Mutating a minibinder against a Gordonia DinB-like protein

The target is a DinB-like domain-containing protein from Gordonia. The site combines a stretch of strand and loop with neighboring loops and helices, and the binder is a helical miniprotein of 79 residues.

Target sequence: MATDTKDWSVYAARRCDECGFDASAVDRDDIAAKVRVAANDWAGFLRDSEAGELRERPAPQVWSPLEYGVHVRDVIRLFTDRVGQMLTMDSPGFPGWDQEAAAAAARYNEQDPGIVAEEVAADGDRLGRVVDGLAAGDWDRVGARETRQFTVEFLLRYLLHDVMHHWHDVGGEI

Starting binder: QNFNMTKDEVINIFYSFVRTEPDASLEFSRQAMEIYVDDGDEDELTEVTREYFPDYFKDDADLEDFAERFAFIYFTSPL

Co-folded model of the target and the binder:
């Protein structure tokens, strides 16, 4: 689980010991398909699970499966926007994103699982289309956040790990 | 004159570096991530930062303040 004090971005470059997913091992040509499959798996999970079970937090400070699902939707949206800016702007700078504050402000656990499911699937397909459209040089375009500089490729691998890690958090197979 | 740099001042210098020196900034960022991934520490990143930014400062004390704060921010700000 990502927190203010833990930087999960290292798992764009190496296998995650907690969830087992290795974003660095995914071929560039497979990233769009992996995004779509992961988003559709999440959508199916949200659509087919009992709403009461989706909203149950295992502990007061641990997100429910629904909250993780809404987070996945928002990460896909944020990173799609950032990739879009990196493709059209010269080395854009990005603000930080506080996922705990976002979850509280949008009342993640009160959202409709069926609506979130449709949104995750649609957002995953949208990002998949962006990735499908990348020319060879686009993967190397850069952006920055504070002291971190990253390529489109790095950002997409970071996204893949975040989505797959939370899939593992809800019992999904990696 | 700037005895202690703010976070915004450090970030603005880094953004200028990224935009004006694309090859050097990519290599610097690759080295910074390598230090971080390989369980390096702020002192290692401070040393590398000093090597990439000496022409941005006339005063070694200002360079050192920048490099230390850059490394601190790097290790405490999640992506």
């Amino acid at each position: 689980m990502a927190t203010d004090t833990k930087d999960w971005s290292v798992y764009a470059a190496r296998r995650c010991d907690e969830c087992g997913f290795d974003a660095s091992a995914v071929d560039r040509d497979d990233i769009a398909a992996k995004v779509r499959v992961a988003a559709n798996d999440w959508a199916g999970f949200l659509r087919d699970s009992e709403a009461g079970e989706l909203r149950e937090r295992p502990a007061p400070q641990v997100w429910s499966p629904l909250e993780y699902g809404v987070h996945v939707r928002d990460v896909i949206r944020l990173f799609t926007d950032r990739v879009g800016q990196m493709l059209t702007m010269d080395s854009p700078g990005f603000p930080g994103w506080d996922q705990e504050a976002a979850a509280a402000a949008a009342r993640y656990n009160e959202q409709d699982p069926g609506i979130v499911a449709e949104e995750v699937a649609a957002d995953g397909d949208r990002l998949g289309r962006v990735v499908d459209g990348l020319a060879a040089g686009d993967w190397d375009r850069v952006g920055a956040r504070e002291t971190r500089q990253f390529t489109v490729e790095f950002l997409l691998r970071y996204l893949l790990h975040d989505v797959m890690h939370h899939w593992h958090d809800v019992g999904g197979e990696i | 004159q700037n005895f202690n740099m703010t976070k915004d001042e450090v970030i603005n210098i880094f953004y200028s570096f990224v935009r004006t020196e694309p090859d050097a900034s990519l290599e610097f960022s690759r080295q910074a991530m390598e230090i971080y991934v390989d369980d390096g520490d702020e002192d290692e990143l401070t040393e590398v930062t000093r090597e990439y930014f000496p022409d941005y400062f006339k005063d070694d004390a200002d360079l050192e303040d920048f490099a230390e704060r850059f490394a601190f921010i790097y290790f405490t700000s999640p992506l």

All structures and effects here come from comparing computed interfaces; none is measured. Each variant is built on and judged against the baseline, the best design so far. Mutated residues always belong to the binder.

1. Problem: Arg30, in helix 2, has no steady contact with the target. Is Arg30Ala expected to increase affinity? Solution: No change is expected. Alanine makes no steady contact either, although binder Leu26 now packs on target Gln149. The arginine seems dispensable, and the baseline stands.

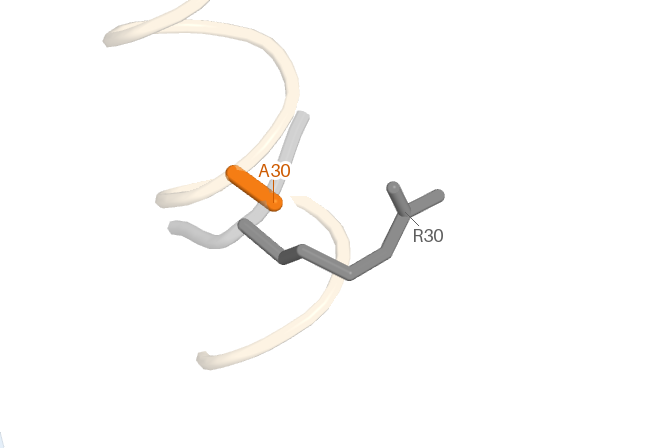
Arg30Ala, with no target residue near enough to draw; close-ups show old side chains in gray, new ones in orange and target residues in blue. Only one of the repeated predictions is pictured each time, with dashes for its possible hydrogen bonds; the text follows the consensus of the predictions, so the two can differ.

2. Problem: Leu79, at the end of the chain, packs on target Ser9, Arg145, Arg148, Phe150, Phe154 and Tyr158. Is Leu79Ala bad news for predicted binding? Solution: It is neither good nor bad, so leucine stays. Alanine touches only Tyr158, adding a hydrogen bond from its own backbone. Leucine's many contacts may be worth less than they appear.

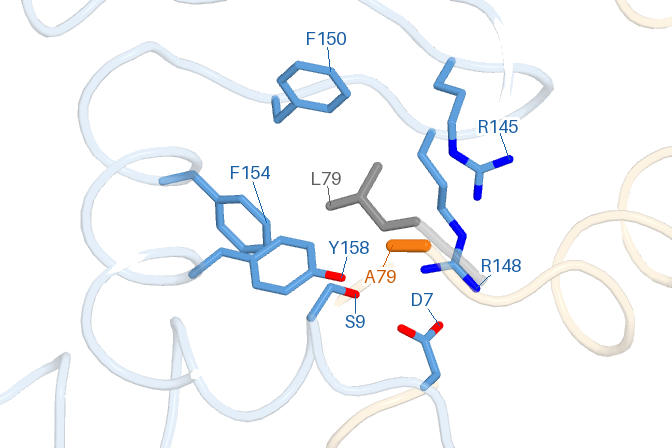
Leu79Ala beside target Arg145, Phe150, Phe154 and Tyr158.

3. Problem: In helix 2, Leu26 grazes target Val142 and Gln149, and Ser29 hydrogen-bonds to Gln149; Leu79 lies against target aromatic rings. Describe the change in predicted affinity from Leu26Asp, Ser29Asn and Leu79Gln together. Solution: It falls sharply, and no reliable pose emerges. Replacing leucines with polar residues may cost nonpolar packing, but the effects cannot be separated.

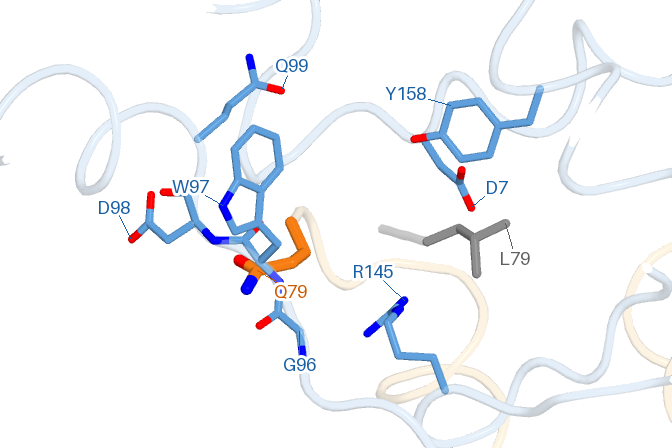
Leu79Gln laid onto the baseline pose, near target Trp97, Arg145 and Tyr158.

4. Problem: Tyr15, in helix 1, packs on target Gly93, Ala144 and Glu146 and hydrogen-bonds to the Glu146 backbone. Is Tyr15Leu expected to increase affinity? Solution: Yes, an increase is expected, and this becomes the baseline. Leucine keeps only the Gly93 contact, and binder Phe14 loses target Arg148. The contacts do not explain the gain; perhaps leucine fits the target loop more easily than a ring.

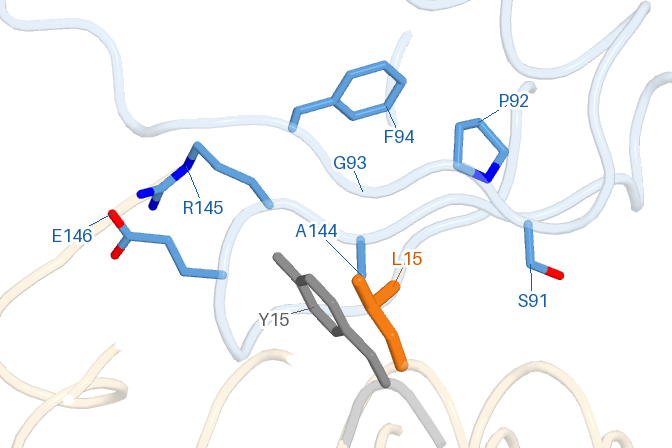
Tyr15Leu beside target Gly93, Ala144 and Glu146.

5. Problem: Leu15 rests on target Gly93 and Leu26 skims Val142 and Gln149, while Pro78 packs on Asp7 and its backbone bonds to Arg145. Are Leu15His, Leu26Thr and Pro78Lys together bad news for predicted binding? Solution: Yes, very bad news. His15 hydrogen-bonds to the target's Glu146 backbone and Thr26 to Gln149, but Lys78 hardly reaches Trp97 and Arg145. The pose shifts, parting binder Arg19 from target Ser91 and binder Val37 from target Val10. The new bonds evidently fail to compensate.

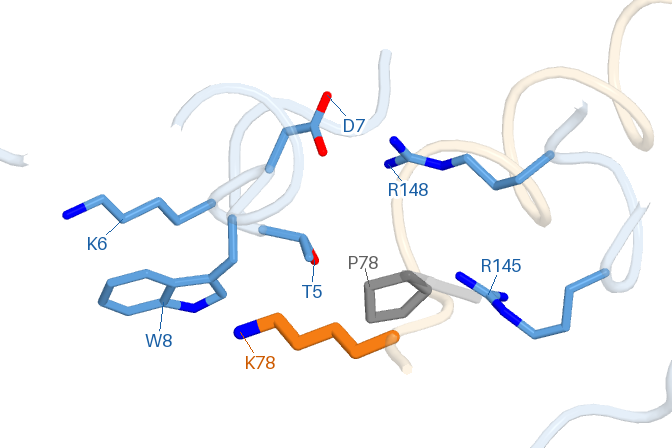
Pro78Lys near target Asp7, Arg145 and Arg148.

6. Problem: Leu15 touches only target Gly93. Describe the change in predicted affinity from Leu15Val. Solution: It drops steeply, leaving the binder's placement uncertain. Valine is also nonpolar, but it is shorter and branches next to the backbone, so it may miss the loop or suit the helix less well.

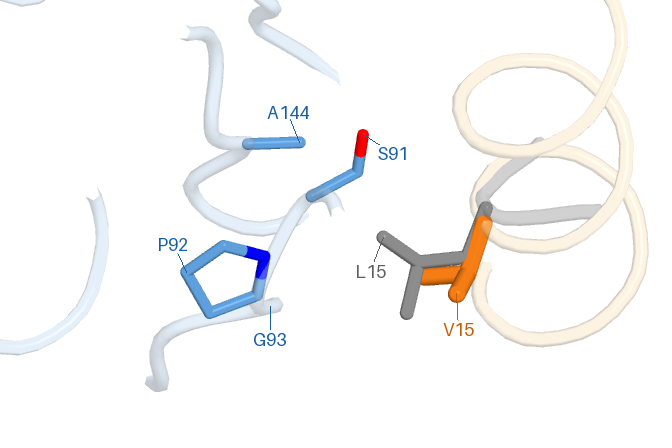
Leu15Val laid onto the baseline pose, near target Ser91, Pro92 and Gly93.

7. Problem: Ser77, in the binder's tail, hydrogen-bonds to target Glu146 and, through its backbone, to Arg145. Is Ser77Glu expected to increase affinity? Solution: No; a large decrease is expected, with no dependable pose. Glutamate cannot donate a hydrogen bond as the hydroxyl does, and Glu146 probably repels it.

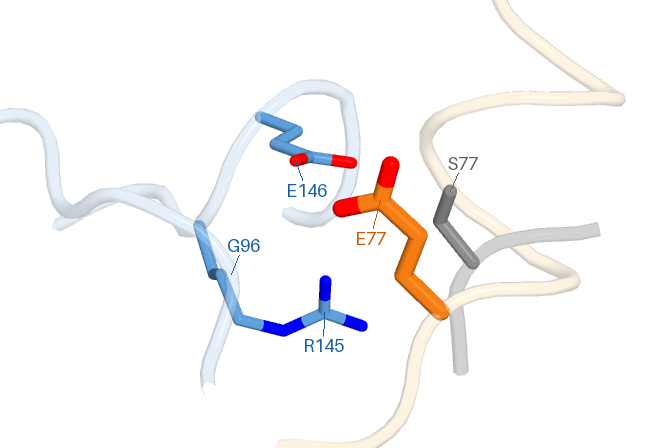
Ser77Glu laid onto the baseline pose, near target Arg145 and Glu146.

8. Problem: Phe14, in helix 1, packs on target Ala144, Thr147 and Gln149. Is Phe14Tyr bad news for predicted binding? Solution: Yes, the loss is large. Tyrosine packs on Thr147 and Arg148 and bonds to the Gln149 backbone, but binder Ser29 loses Gln149 and binder Tyr36 loses its hydrogen bond to target Asp7. Making room for the hydroxyl seems to disturb helix 2.

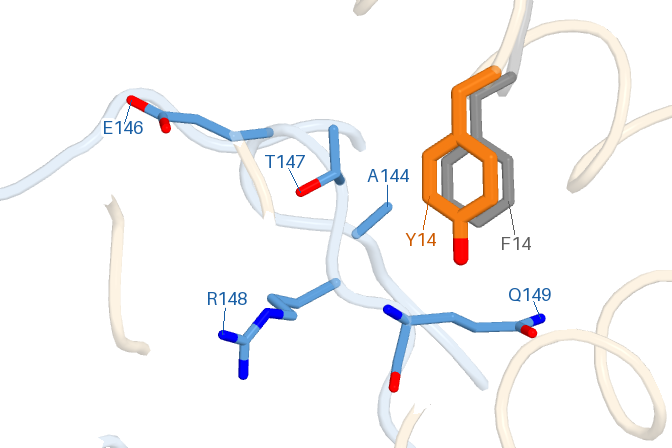
Phe14Tyr against target Ala144, Thr147, Arg148 and Gln149.

9. Problem: Val18, in helix 1, packs on target Gln149. Describe the change in predicted affinity from Val18Gln. Solution: It falls heavily, and the model finds no convincing arrangement. Although Gln149 is polar, this position likely needs nonpolar packing, and a partly buried amide would be costly.

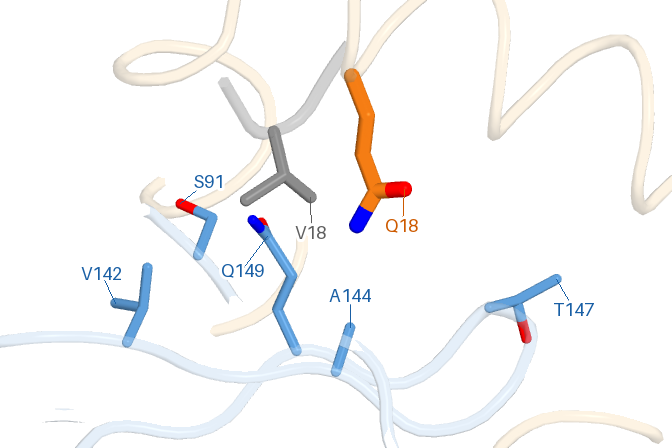
Val18Gln near target Val142, Ala144 and Gln149.

10. Problem: Leu26 only brushes target Val142 and Gln149. Is Leu26Ser expected to increase affinity? Solution: No; a large decrease is expected, and the pose is unresolved. Such light contacts do not explain this. Leucine may support the binder's own helices or shelter the interface's edge.

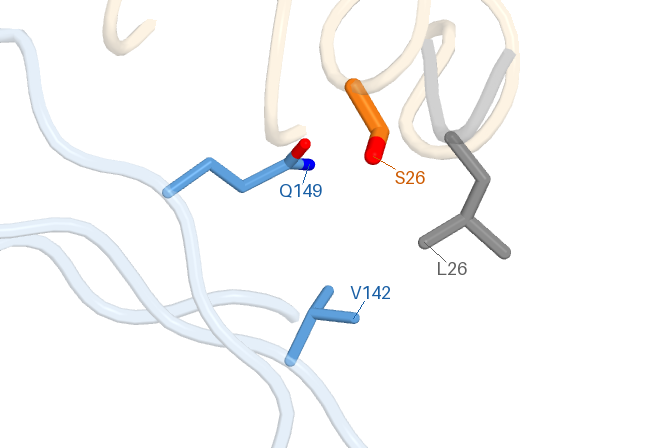
Leu26Ser near target Val142 and Gln149.

11. Problem: Phe14 lies on target Ala144, Thr147 and Gln149, Leu15 on Gly93, and Leu26 just reaches Val142 and Gln149. Are Phe14Trp, Leu15Arg and Leu26Glu together bad news for predicted binding? Solution: Yes, severely so, and no trustworthy pose remains. The larger ring may crowd the target strand, and the charges replace nonpolar surface; any of these could contribute.

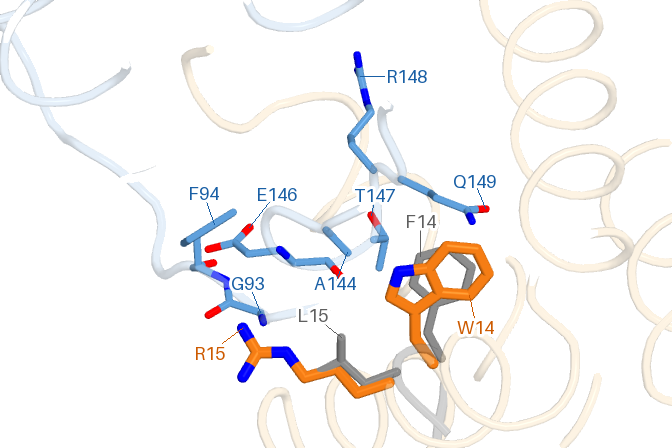
Phe14Trp and Leu15Arg laid onto the baseline pose, near target Gly93, Thr147 and Gln149.

12. Problem: Lys7, in helix 1, forms a salt bridge with target Glu146; Phe14 covers Ala144, Thr147 and Gln149; Pro78 meets Asp7 and Arg145. Describe the change in predicted affinity from Lys7Tyr, Phe14Ser and Pro78Tyr together. Solution: It plunges, with no clear docking position. The binder gives up a charge, a central ring and a rigid tail residue at once, so the cause is unresolved.

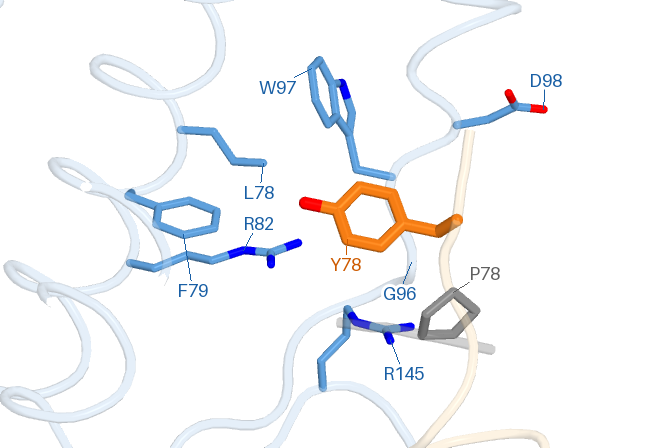
Pro78Tyr laid onto the baseline pose, near target Arg82, Trp97 and Arg145.

13. Problem: Phe14 packs on target Gln149 and its neighbors, Ser25 hydrogen-bonds to Gln149, and Tyr36 bonds to and packs on Asp7. Are Phe14Gln, Ser25Phe and Tyr36Met together expected to increase affinity? Solution: No; a large decrease is expected, again without a reliable pose. Lost ring packing and lost hydroxyl bonds are both plausible causes.

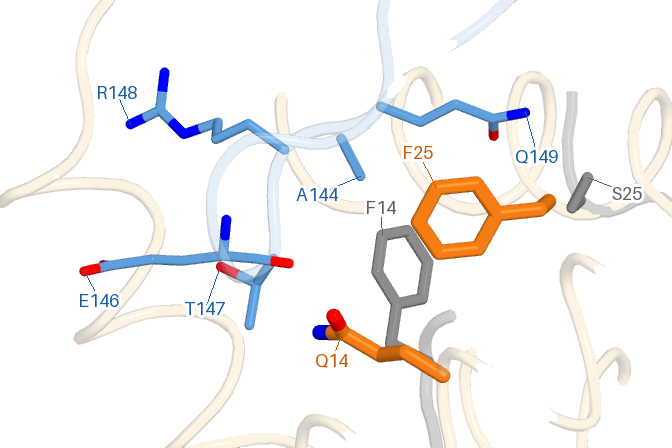
Phe14Gln and Ser25Phe laid onto the baseline pose, near target Ala144, Thr147 and Gln149.

14. Problem: Leu26 grazes target Val142 and Gln149, Tyr36 bonds to Asp7, and Ser77 to Arg145 and Glu146. Are Leu26Val, Tyr36Ile and Ser77Asp together bad news for predicted binding? Solution: Yes, very. Val26 grazes the same residues, while Ile36 loses steady contact. Asp77 forms salt bridges with target Arg145 and Arg148 but sits close to the like-charged Glu146. That repulsion would fit the Ser77Glu result, though the other mutations may matter too.

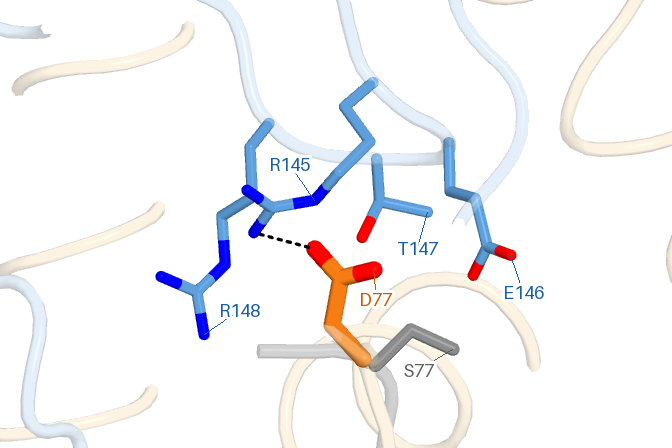
Ser77Asp among target Arg145, Glu146 and Arg148.

15. Problem: Val18 rests against target Gln149. Describe the change in predicted affinity from Val18Ile. Solution: It rises, and this variant becomes the baseline. Isoleucine packs on the same residue. Its extra carbon probably fills the space better while staying nonpolar, unlike glutamine.

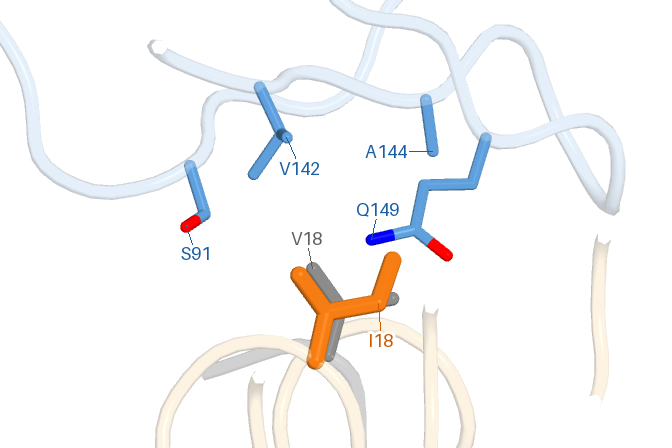
Val18Ile near target Val142, Ala144 and Gln149.

16. Problem: Ile11, in helix 1, packs on target Glu146. Is Ile11Val expected to increase affinity? Solution: No change is expected, and the baseline stands. Valine still reaches Glu146, suggesting the extra carbon is unnecessary. In the tail, Pro78 gains target Gly96, and Leu79 trades Arg145 for packing and a backbone hydrogen bond with Trp97.

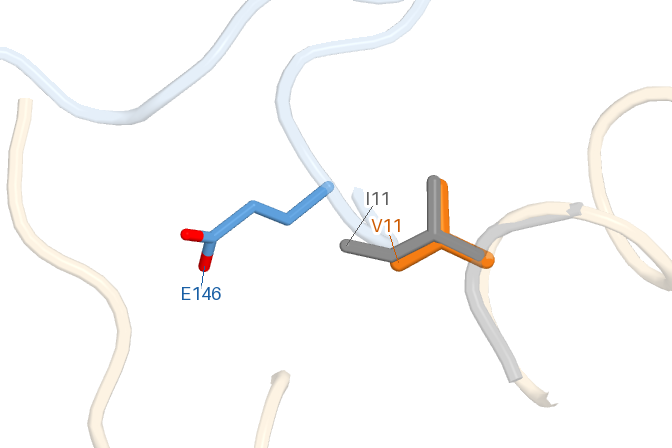
Ile11Val beside target Glu146.

17. Problem: Ile11 packs on target Glu146, Val37 in helix 2 on Val10, and Leu79 on Arg145, Phe150 and Tyr158. Are Ile11Val, Val37Ala and Leu79Ile together bad news for predicted binding? Solution: No, they are good news, and all enter the baseline. Val11 and Ala37 keep their partners. Ile79 packs on target Phe79, Trp97 and Tyr158, and its backbone bonds to Arg82 and the Trp97 backbone. Binder Phe14 regains target Arg148, Met33 reaches target Val10, and Tyr36 shifts its bond to the Asp7 backbone. Since Ile11Val alone is neutral, the reseated tail or the smaller Ala37 may help, but neither is isolated.

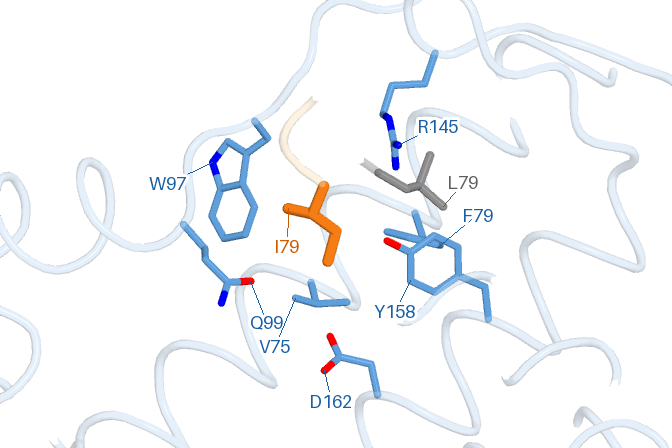
Leu79Ile among target Phe79, Trp97 and Tyr158.

18. Problem: Tyr74, in helix 4, packs on target Thr147 and Arg148, and its backbone hydrogen-bonds to both. Describe the change in predicted affinity from Tyr74Trp. Solution: It falls sharply. Tryptophan keeps Arg148 and bonds to target Asp7 but loses Thr147. Binder Phe14 loses target Ala144 and Arg148, and Tyr36 loses its Asp7 bond. The bulkier ring probably displaces its neighbors.

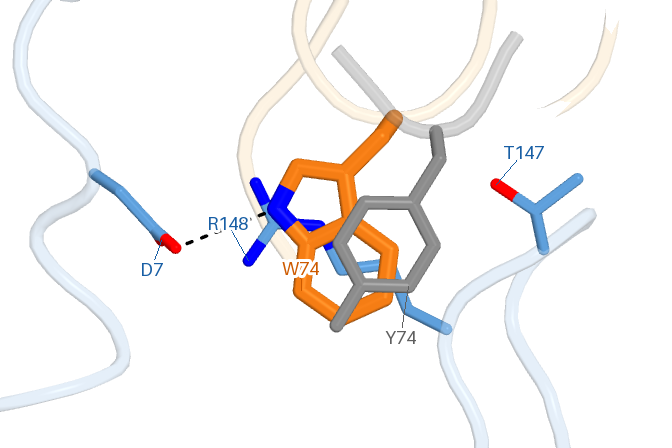
Tyr74Trp beside target Asp7, Thr147 and Arg148.

The best design is variant 17, carrying Ile11Val, Tyr15Leu, Val18Ile, Val37Ala and Leu79Ile. It has a confidently modelled interface and is predicted to bind far better than the starting binder.

Final binder: QNFNMTKDEVVNIFLSFIRTEPDASLEFSRQAMEIYADDGDEDELTEVTREYFPDYFKDDADLEDFAERFAFIYFTSPI

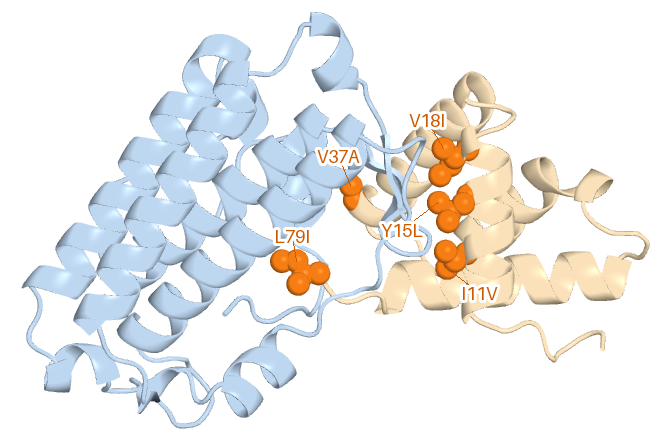
The final complex, with the target pale blue, the binder pale orange and the side chains that differ from the start as orange spheres.

The predictions favor close packing along target Ala144 to Gln149, with phenylalanine at binder position 14, isoleucine at 18 and tyrosine at 74. They also favor leucine at 15, against target Gly93, and at 26, despite its light contact. Among the binder's polar residues, Ser77 suits target Arg145 and Glu146. Lys7 pairs with target Glu146, Ser25 and Ser29 with Gln149, and Tyr36 with Asp7, though none of these is tested alone. Binder positions 11, 30 and 79 tolerate smaller side chains, and the best design sets Ile79 among target aromatic rings.

The predictions disfavor larger rings at binder positions 14 and 74, valine at 15, glutamine at 18, serine at 26 and negative charge at 77. On this target, a well-fitting nonpolar side chain appears more useful than an extra hydrogen bond that unsettles its neighbors.